# Redesigning a nanobody against thioredoxin

The surface this nanobody covers is a helix bearing hydrophobic and acidic side chains, together with neighboring strands and loops that carry charges of both signs. It belongs to a target identified as thioredoxin, possibly just one domain of it.

Target sequence: MKFEQPDDIQLDGLAERLDGLEETWGNALEKNLIEMNLDPNLKHSVIFIDNLETRVFCCEECDHWRRVEIRVYNEIADRKMCEDCDENY

Starting nanobody: QVQLVESGGGLVQAGDSLRLSCAASGLTSSITRMGWFRQAPGREREFVASISWDGFTSYGTDSVKGRFAISRDNAKNTMYLQMNSLKPEDTAVYYCAAPVKLPTGTYDEYWGQGTQVTVSS

Structure prediction before any mutation:
Amino acid sequence: MKFEQPDDIQLDGLAERLDGLEETWGNALEKNLIEMNLDPNLKHSVIFIDNLETRVFCCEECDHWRRVEIRVYNEIADRKMCEDCDENY
Amino acid sequence: QVQLVESGGGLVQAGDSLRLSCAASGLTSSITRMGWFRQAPGREREFVASISWDGFTSYGTDSVKGRFAISRDNAKNTMYLQMNSLKPEDTAVYYCAAPVKLPTGTYDEYWGQGTQVTVSS
């Protein structure tokens, strides 16, 4: 299924809205896509996910949205997490 | 063009494990991410998990975190989904998908045919 993709300005704005939220991946995206007048079904587009994840991610450890620049690999957990969570290992 | 082929589905009991594979072929050098999606009867297709070529993973719902693990083998252009502690609610057709940048500068989504996973109680 193909969707009209957000441009870089819209993706940057969405990332700014998401950064710092404590909300599930699906609920955060649905709410904020609707508020920006974008199709909430974009959360099921692999193109959209790829473009968004160059900017922000939802940390598996703390369930907060963070900028990708603070994402690190943790060898003890064998997965990526934000730097704040990594410090707790 | 890119071709994606899923395999590894089947009928299992609750609590069992399965490993799905998605092999990519064709013009795979433009793929930056691969993902797993699933669709249960009467439900909308939902994002399950994705992995970038540099190893960043995302999971779409809390219900799969800790039970499912996505991985890749870049040499084989293959992505895997390890599904542990399967539940009847995991029953769905599982699809792999990848974005591909076209020569025109736009993106297209390529999808596999799907593989059925059925978990009986």
């Amino acid at each position: 299924m193909k969707f009209e993709q957000p441009d870089d300005i819209q993706l940057d704005g969405l990332a700014e809205r998401l950064d710092g939220l404590e909300e599930t991946w699906g609920n955060a995206l649905e709410k904020n896509l609707i508020e920006m007048n974008l199709d909430p079904n974009l959360k099921h587009s692999v193109i959209f996910i790829d473009n968004l994840e160059t900017r922000v991610f939802c940390c598996e450890e703390c369930d907060h949205w963070r900028r990708v620049e603070i994402r690190v690999y943790n060898e003890i957990a064998d997965r990526k997490m934000c730097e704040d969570c990594d410090e707790n290992y | 063009q890119v071709q994606l082929v899923e395999s590894g589905g089947g009928l299992v009991q609750a609590g069992d494990s399965l490993r799905l594979s998605c092999a990519a072929s064709g013009l795979t050098s433009s793929i930056t991410r691969m993902g797993w999606f699933r669709q249960a009867p009467g439900r909308e297709r939902e994002f399950v998990a994705s992995i970038s070529w540099d190893g960043f993973t995302s999971y779409g719902t809390d219900s799969v975190k800790g039970r499912f693990a996505i991985s890749r083998d870049n040499a084989k252009n293959t992505m895997y989904l390890q599904m542990n502690s399967l539940k009847p609610e995991d029953t769905a057709v599982y699809y792999c998908a990848a974005p591909v940048k076209l020569p025109t500068g736009t993106y297209d989504e390529y999808w596999g045919q799907g593989t059925q996973v059925t978990v009986s109680s």

All structures and binding outcomes here are computed, and none has been checked by experiment. Residues are numbered sequentially along each chain, not by an antibody scheme. The changes fall in the nanobody's three binding loops, CDR1 to CDR3, and each mutant is compared with the working design, meaning the best one so far.

Mutant 1. Thr32Ile in CDR1 comes with Asp108Glu in CDR3. Thr32 hydrogen-bonds to the target's Asp50, and Asp108 forms a salt bridge with the target's Lys2. Modeling the pair suggests much poorer binding. No reliable bound arrangement emerges. Isoleucine cannot make threonine's side-chain hydrogen bond and glutamate reaches farther than aspartate, so either change could be responsible.

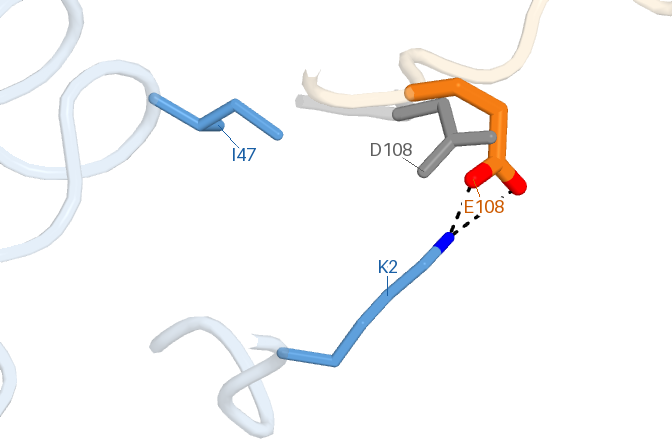
Asp108Glu, with the old side chain in gray, the new one in orange, and target residues Lys2 and Ile47 in blue. These views use one predicted model apiece and draw its polar contacts as dashes; the discussion ignores those that don't recur across predictions.

Mutant 2. Tyr59Phe in CDR2 is paired with Tyr107Met in CDR3. The tyrosines rest against the target's Glu60 and Ile47, respectively. These changes are expected to strengthen the complex, and both enter the working design. Each new residue keeps the same partner. Flexible methionine may fit the isoleucine more comfortably, but the contacts do not show which change helps.

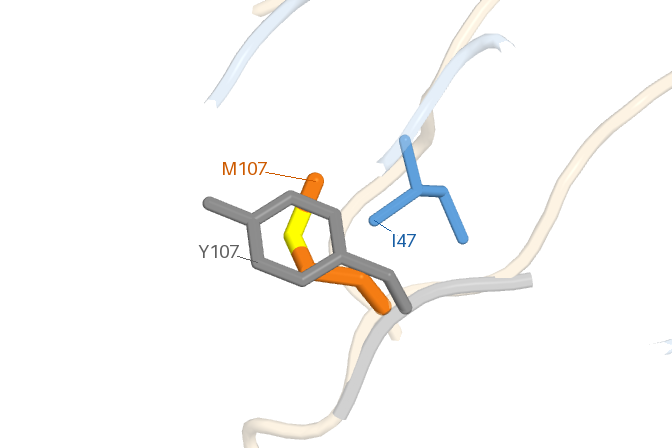
Tyr107Met beside target residue Ile47.

Mutant 3. Gly35Ser adds a small polar side chain in CDR1, where glycine only grazes the target's Val46. The predicted effect on binding is unfavorable, so glycine stays. Serine gets little more contact, while a backbone hydrogen bond to the target's His44 shifts from the nanobody's Phe47 to its Arg45. A hydroxyl may be poorly suited to this hydrophobic spot.

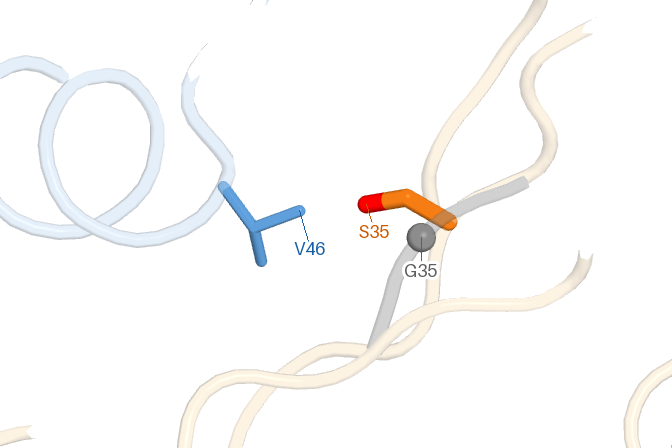
Gly35Ser beside target residue Val46.

Mutant 4. Glu109Met replaces a CDR3 glutamate that lies against the target's Ser45, Val46 and Ile47, hydrogen-bonding to the serine and to the backbone of the other two. The working design is predicted to remain the better binder by far. The mutant cannot be placed on the target with confidence, plausibly because methionine cannot reproduce the carboxylate's hydrogen bonds.

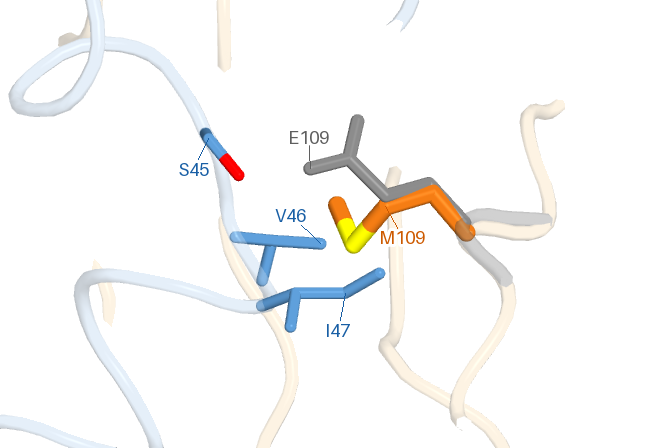
Glu109Met, overlaid on the earlier design's pose, with target residues Ser45, Val46 and Ile47.

Mutant 5. Glu109Trp puts a large aromatic ring in place of that same glutamate, which meets the target from Ser45 to Ile47. Predicted affinity drops sharply, and glutamate stays. Again there is no trustworthy complex to inspect. With both a flexible and a bulky replacement faring badly, the likely common cause is the missing carboxylate, a natural partner for backbone amides at the start of a helix.

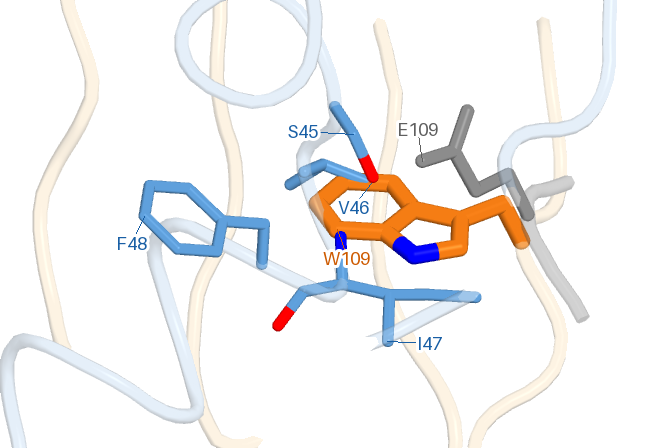
Glu109Trp, overlaid on the earlier design's pose, with target residues Ser45 through Phe48.

Mutant 6. Pro99Thr alters a CDR3 proline that sits against the target's Val46, Ile47 and Asp50. The calculation points to much weaker binding, and the change is dropped. The mutant's position on the target is uncertain. Proline's ring may both cover the helix and hold CDR3 in shape, a combination threonine cannot offer.

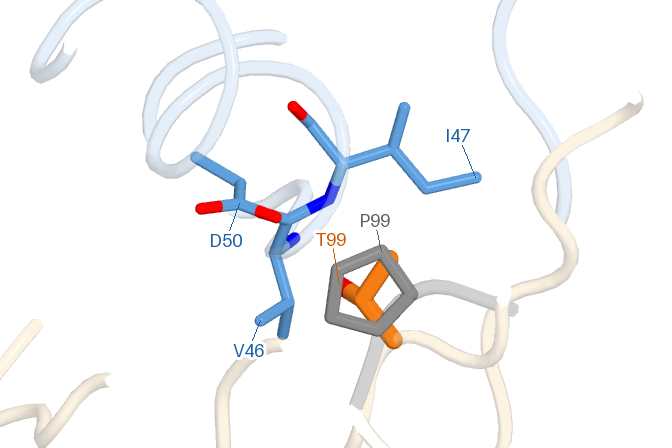
Pro99Thr with target residues Val46, Ile47 and Asp50.

Mutant 7. Arg33Lys swaps one positive residue for another in CDR1, where arginine touches the target's Ile49 and forms salt bridges with its Asp50 and Glu53. The swap is expected to leave the complex about as stable, so arginine stays. Lysine bridges only to Glu53 but lies along the target's Val46, Ile49 and Asp50, and that packing may offset the lost charge pair.

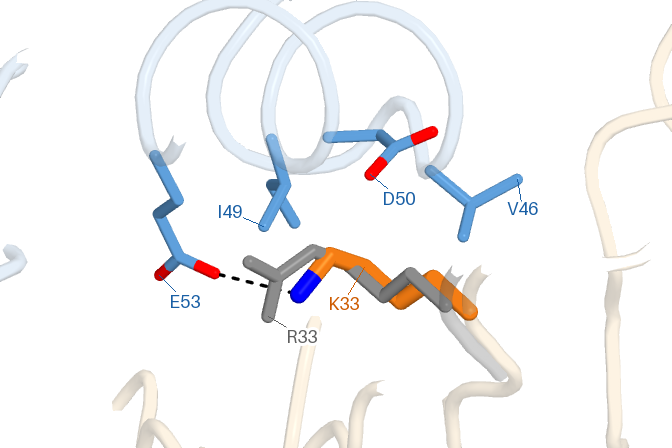
Arg33Lys with target residues Val46, Ile49, Asp50 and Glu53.

Mutant 8. Gly35Leu places a branched hydrocarbon where the CDR1 glycine brushes the target's Val46. The computed verdict on binding is favorable, and leucine joins the working design. It reaches the target's Ile49, probably filling a hydrophobic gap. Elsewhere, the nanobody's Ser50, Asp54 and Trp111 pick up the target's Glu53, Arg71 and Val46, respectively, while a few contacts lapse, including the hydrogen bond from nanobody Thr32 to target Asp50.

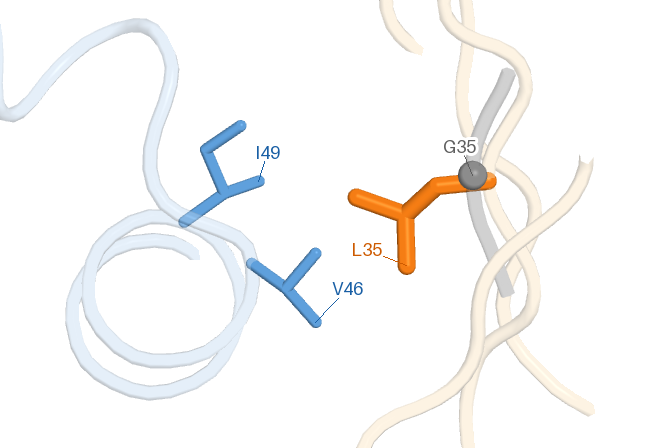
Gly35Leu with target residues Val46 and Ile49.

Mutant 9. Ser50His enlarges a CDR2 serine that hydrogen-bonds to the target's Glu53. This mutant is predicted to roughly match the working design as a binder, and is not adopted. Histidine leans on Glu53 without the hydrogen bond, and the nanobody's Arg33 loses its salt bridge to that residue. The added contact may compensate.

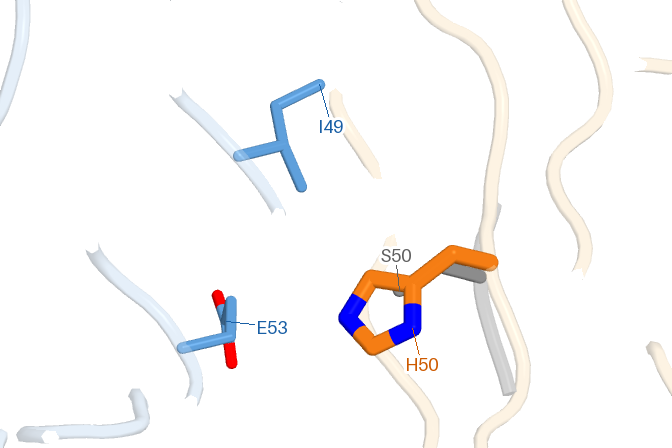
Ser50His with target residues Ile49 and Glu53.

Mutant 10. Ser50Thr adds a methyl group to the same serine, keeping the hydroxyl that bonds to the target's Glu53. Predicted affinity stays about level, so serine remains. Threonine merely skims the target's Ile49, and both the hydrogen bond and the nanobody's Arg33 bridge to Glu53 disappear. These particular links seem to add little, perhaps because water competes for them.

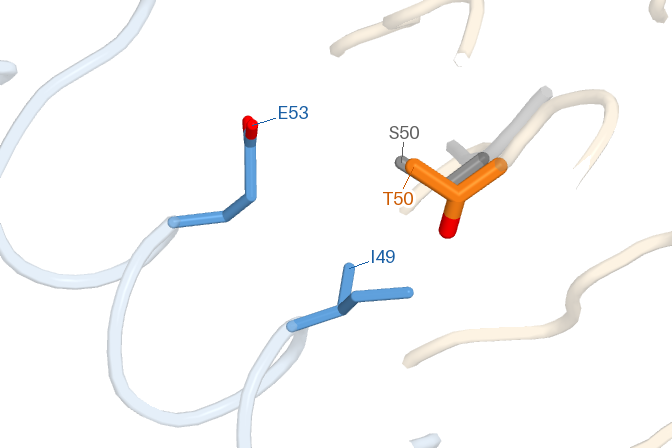
Ser50Thr with target residues Ile49 and Glu53.

Mutant 11. Leu35Gly in CDR1 is combined with Phe56Arg in CDR2. Leucine touches the target's Ile49, and phenylalanine lies against its Phe57, Arg71 and Lys80. Modeling suggests far poorer binding, and neither change is kept. Glycine gives up the contacts that arrived with leucine. Arginine hydrogen-bonds to the backbone of target Glu53 but sits against the positive Arg71, so repulsion probably adds to the cost of losing leucine.

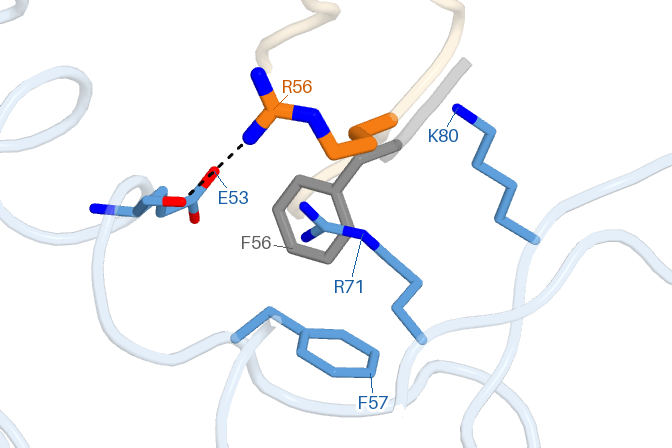
Phe56Arg with target residues Glu53, Phe57, Arg71 and Lys80.

Mutant 12. Phe56Arg now comes with Pro99Leu. Phenylalanine covers the target's Phe57, Arg71 and Lys80, and proline its Val46 and Asp50. The pair is expected to weaken the complex greatly and is set aside. Leucine keeps proline's partners, while arginine loses Phe57 and again lies near Arg71. Charge repulsion, a looser CDR3 or both could be at work.

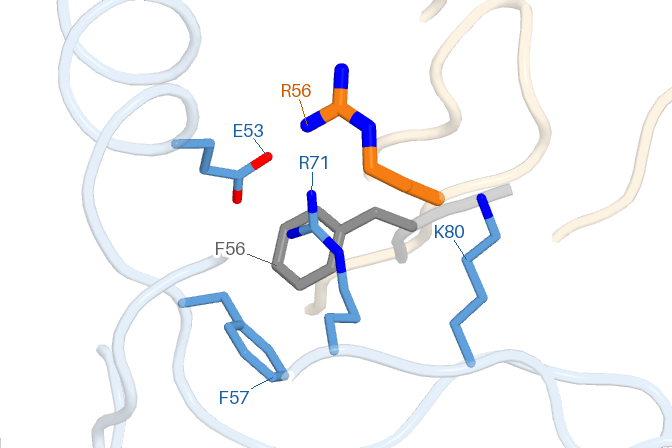
Phe56Arg alongside the target's Glu53, Phe57, Arg71 and Lys80.

Mutant 13. Phe56Trp enlarges the CDR2 ring that meets the target's Phe57, Arg71 and Lys80. The binding prediction is favorable, and tryptophan is carried forward. It keeps those partners and extends to the target's Val72 and Met81. The broader packing apparently outweighs the loss of salt bridges from the nanobody's Asp54 to Arg71 and Lys80.

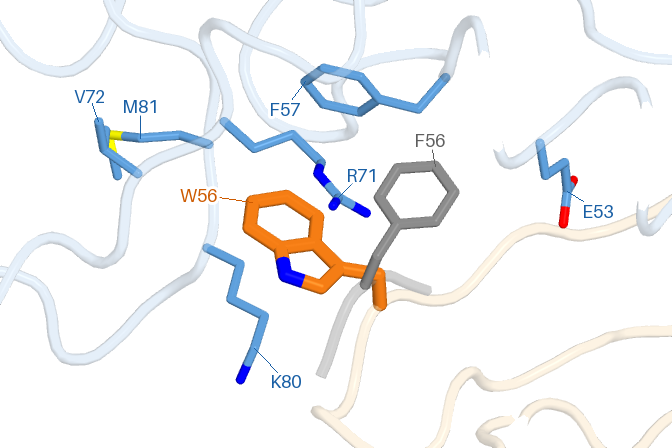
Phe56Trp with target residues Phe57, Arg71, Val72, Lys80 and Met81.

Mutant 14. Asp54Pro in CDR2 and Ala97Trp in CDR3 replace residues in only light contact with the target's Lys80 and Val46, respectively. The working design is expected to remain much the stronger binder. No dependable complex is found. Proline could distort CDR2, or tryptophan could be too big for alanine's space, since light contact need not mean spare room.

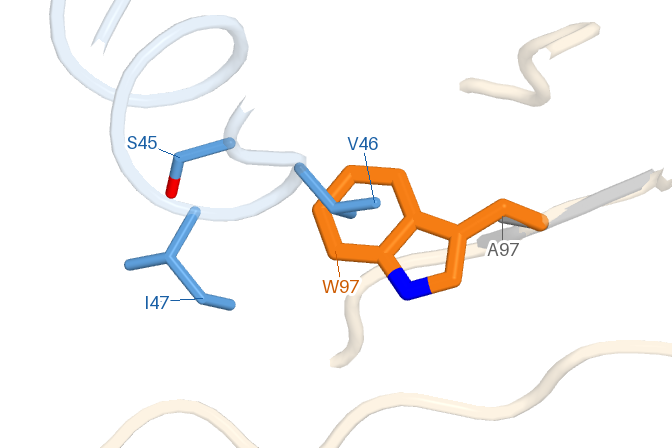
Ala97Trp, overlaid on the earlier design's pose, with target residues Ser45, Val46 and Ile47.

Mutant 15. Thr57Lys puts a positive charge in CDR2, where threonine hydrogen-bonds to the target's Glu60. Predicted affinity is essentially unchanged, and threonine stays. Lysine makes only glancing contact with Glu60 and forms no salt bridge. The original hydrogen bond therefore looks inexpensive to lose.

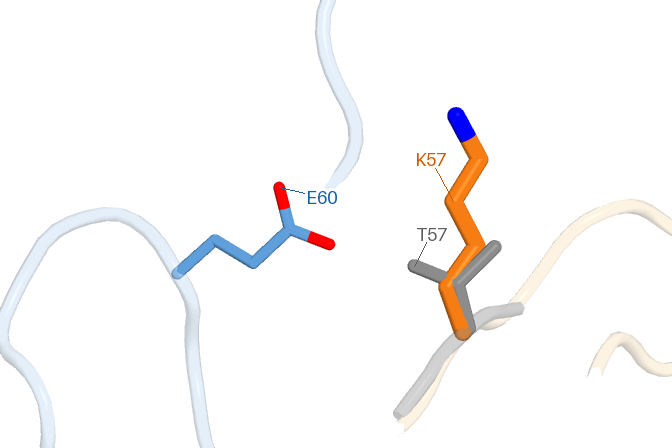
Thr57Lys beside target residue Glu60.

Mutant 16. Pro99Val substitutes a similarly sized hydrocarbon for the CDR3 proline resting on the target's Val46 and Asp50. The model indicates poorer binding, so proline is retained. Valine keeps Asp50 but loses Val46. Taken with the threonine result, this suggests that the ring's shape or rigidity matters beyond its hydrophobic character.

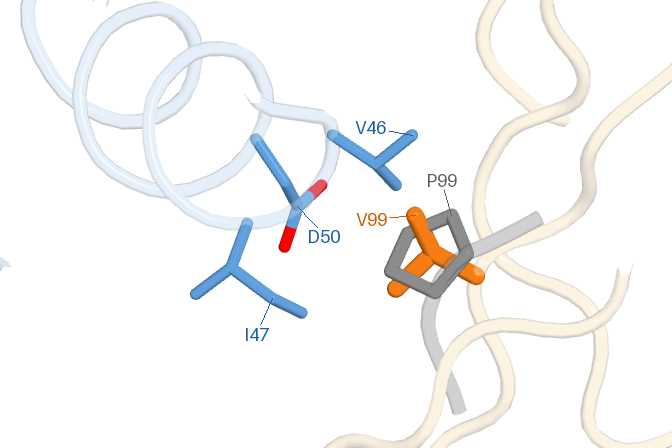
Pro99Val with target residues Val46, Ile47 and Asp50.

Mutant 17. Leu35Tyr brings a hydroxyl-bearing ring to the CDR1 site where leucine meets the target's Ile49. The change is expected to weaken the complex and is not kept. Tyrosine touches the target's Val46, Ile49 and Asp50 and hydrogen-bonds to the last. However, the nanobody's Arg33 loses its bridge to Asp50, and framework contacts with target His44 rearrange. The ring may win its contacts by crowding its neighbors.

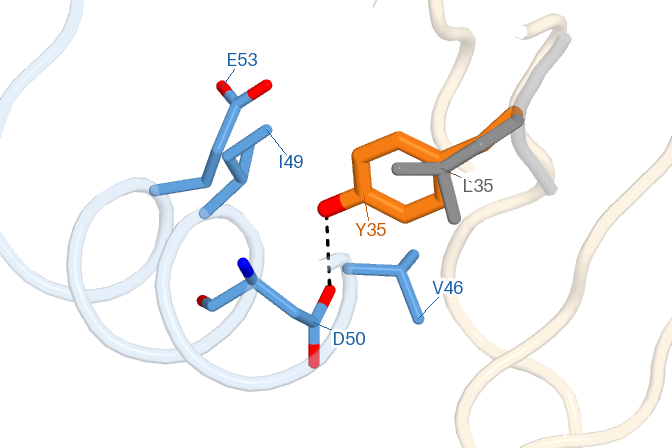
Leu35Tyr with target residues Val46, Ile49, Asp50 and Glu53.

Mutant 18. Ser52Phe and Trp56Phe both fall in CDR2. Serine has no consistent partner, while tryptophan spans the target's Phe57, Arg71, Val72, Lys80 and Met81. The computed binding verdict is unfavorable, leaving the working design as it is. The new Phe52 hardly reaches Arg71, and Phe56 lets go of Val72 and Met81. Although the nanobody's Asp54 regains its salt bridges, the smaller ring at 56 could account for the decline.

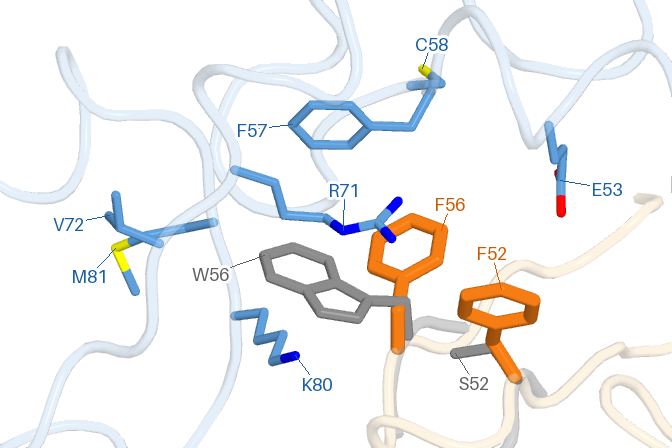
Trp56Phe and Ser52Phe with target residues Phe57, Arg71, Val72, Lys80 and Met81.

Mutant 19. Trp56Asp and Phe59Lys exchange two CDR2 rings for charges. Tryptophan covers the patch around the target's Arg71 and Lys80, and phenylalanine lightly touches its Trp25 and Glu60. The working design is predicted to bind better and is kept. Aspartate forms salt bridges with Arg71 and Lys80, and lysine with Glu60, but contact with the target's Phe57, Val72 and Met81 is gone. The charge pairs probably cannot repay the lost packing.

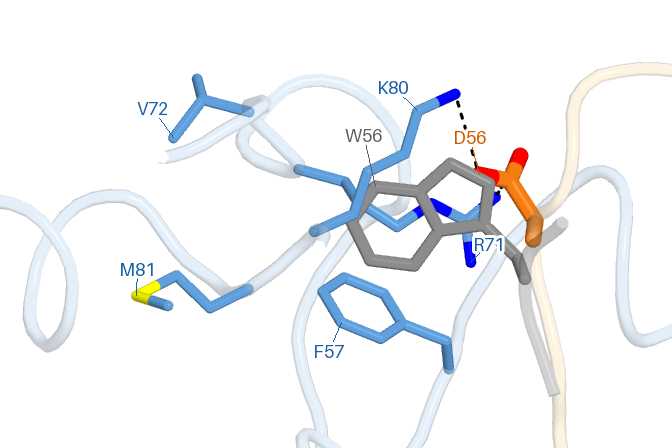
Trp56Asp with target residues Phe57, Arg71, Val72, Lys80 and Met81.

The best design overall is mutant 13, which carries Gly35Leu, Phe56Trp, Tyr59Phe and Tyr107Met and is predicted to bind far better than the starting nanobody.

Final sequence: QVQLVESGGGLVQAGDSLRLSCAASGLTSSITRMLWFRQAPGREREFVASISWDGWTSFGTDSVKGRFAISRDNAKNTMYLQMNSLKPEDTAVYYCAAPVKLPTGTMDEYWGQGTQVTVSS

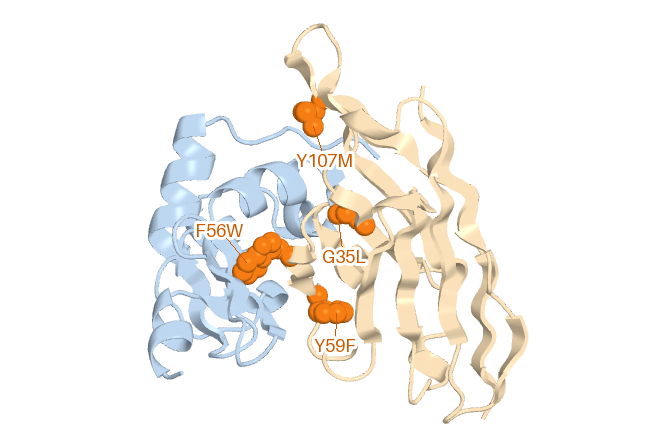
The whole final complex, with the target in pale blue, the nanobody in pale orange, and side chains that differ from the start as orange spheres.

The predictions favor a binder that fits closely over two patches. On the target helix bearing Val46, Ile47 and Ile49, they prefer leucine at nanobody position 35, rigid proline at 99 and glutamate at 109, although that glutamate's hydrogen bonds are absent from the final model. The nanobody's framework residues Phe37, Phe47 and Trp111 add hydrophobic cover, and either arginine or lysine at 33 suits the helix's acidic residues. Its Phe59 and Met107 are supported only as a pair.

On the target strands around Arg71 and Lys80, the predictions favor a broad aromatic side chain at nanobody position 56, with tryptophan ahead of phenylalanine. Nanobody positions 50 and 57 tolerate the replacements tried, without gain.

The modeled results argue against serine or tyrosine at 35, hydrophobic replacements at 109 and giving up proline at 99. Charges at 56 also look risky, as do the changes tried at 32, 52, 54, 97 and 108, though each appears only alongside another change. On this surface, well-fitted nonpolar contact is predicted to do more than extra hydrogen bonds or salt bridges.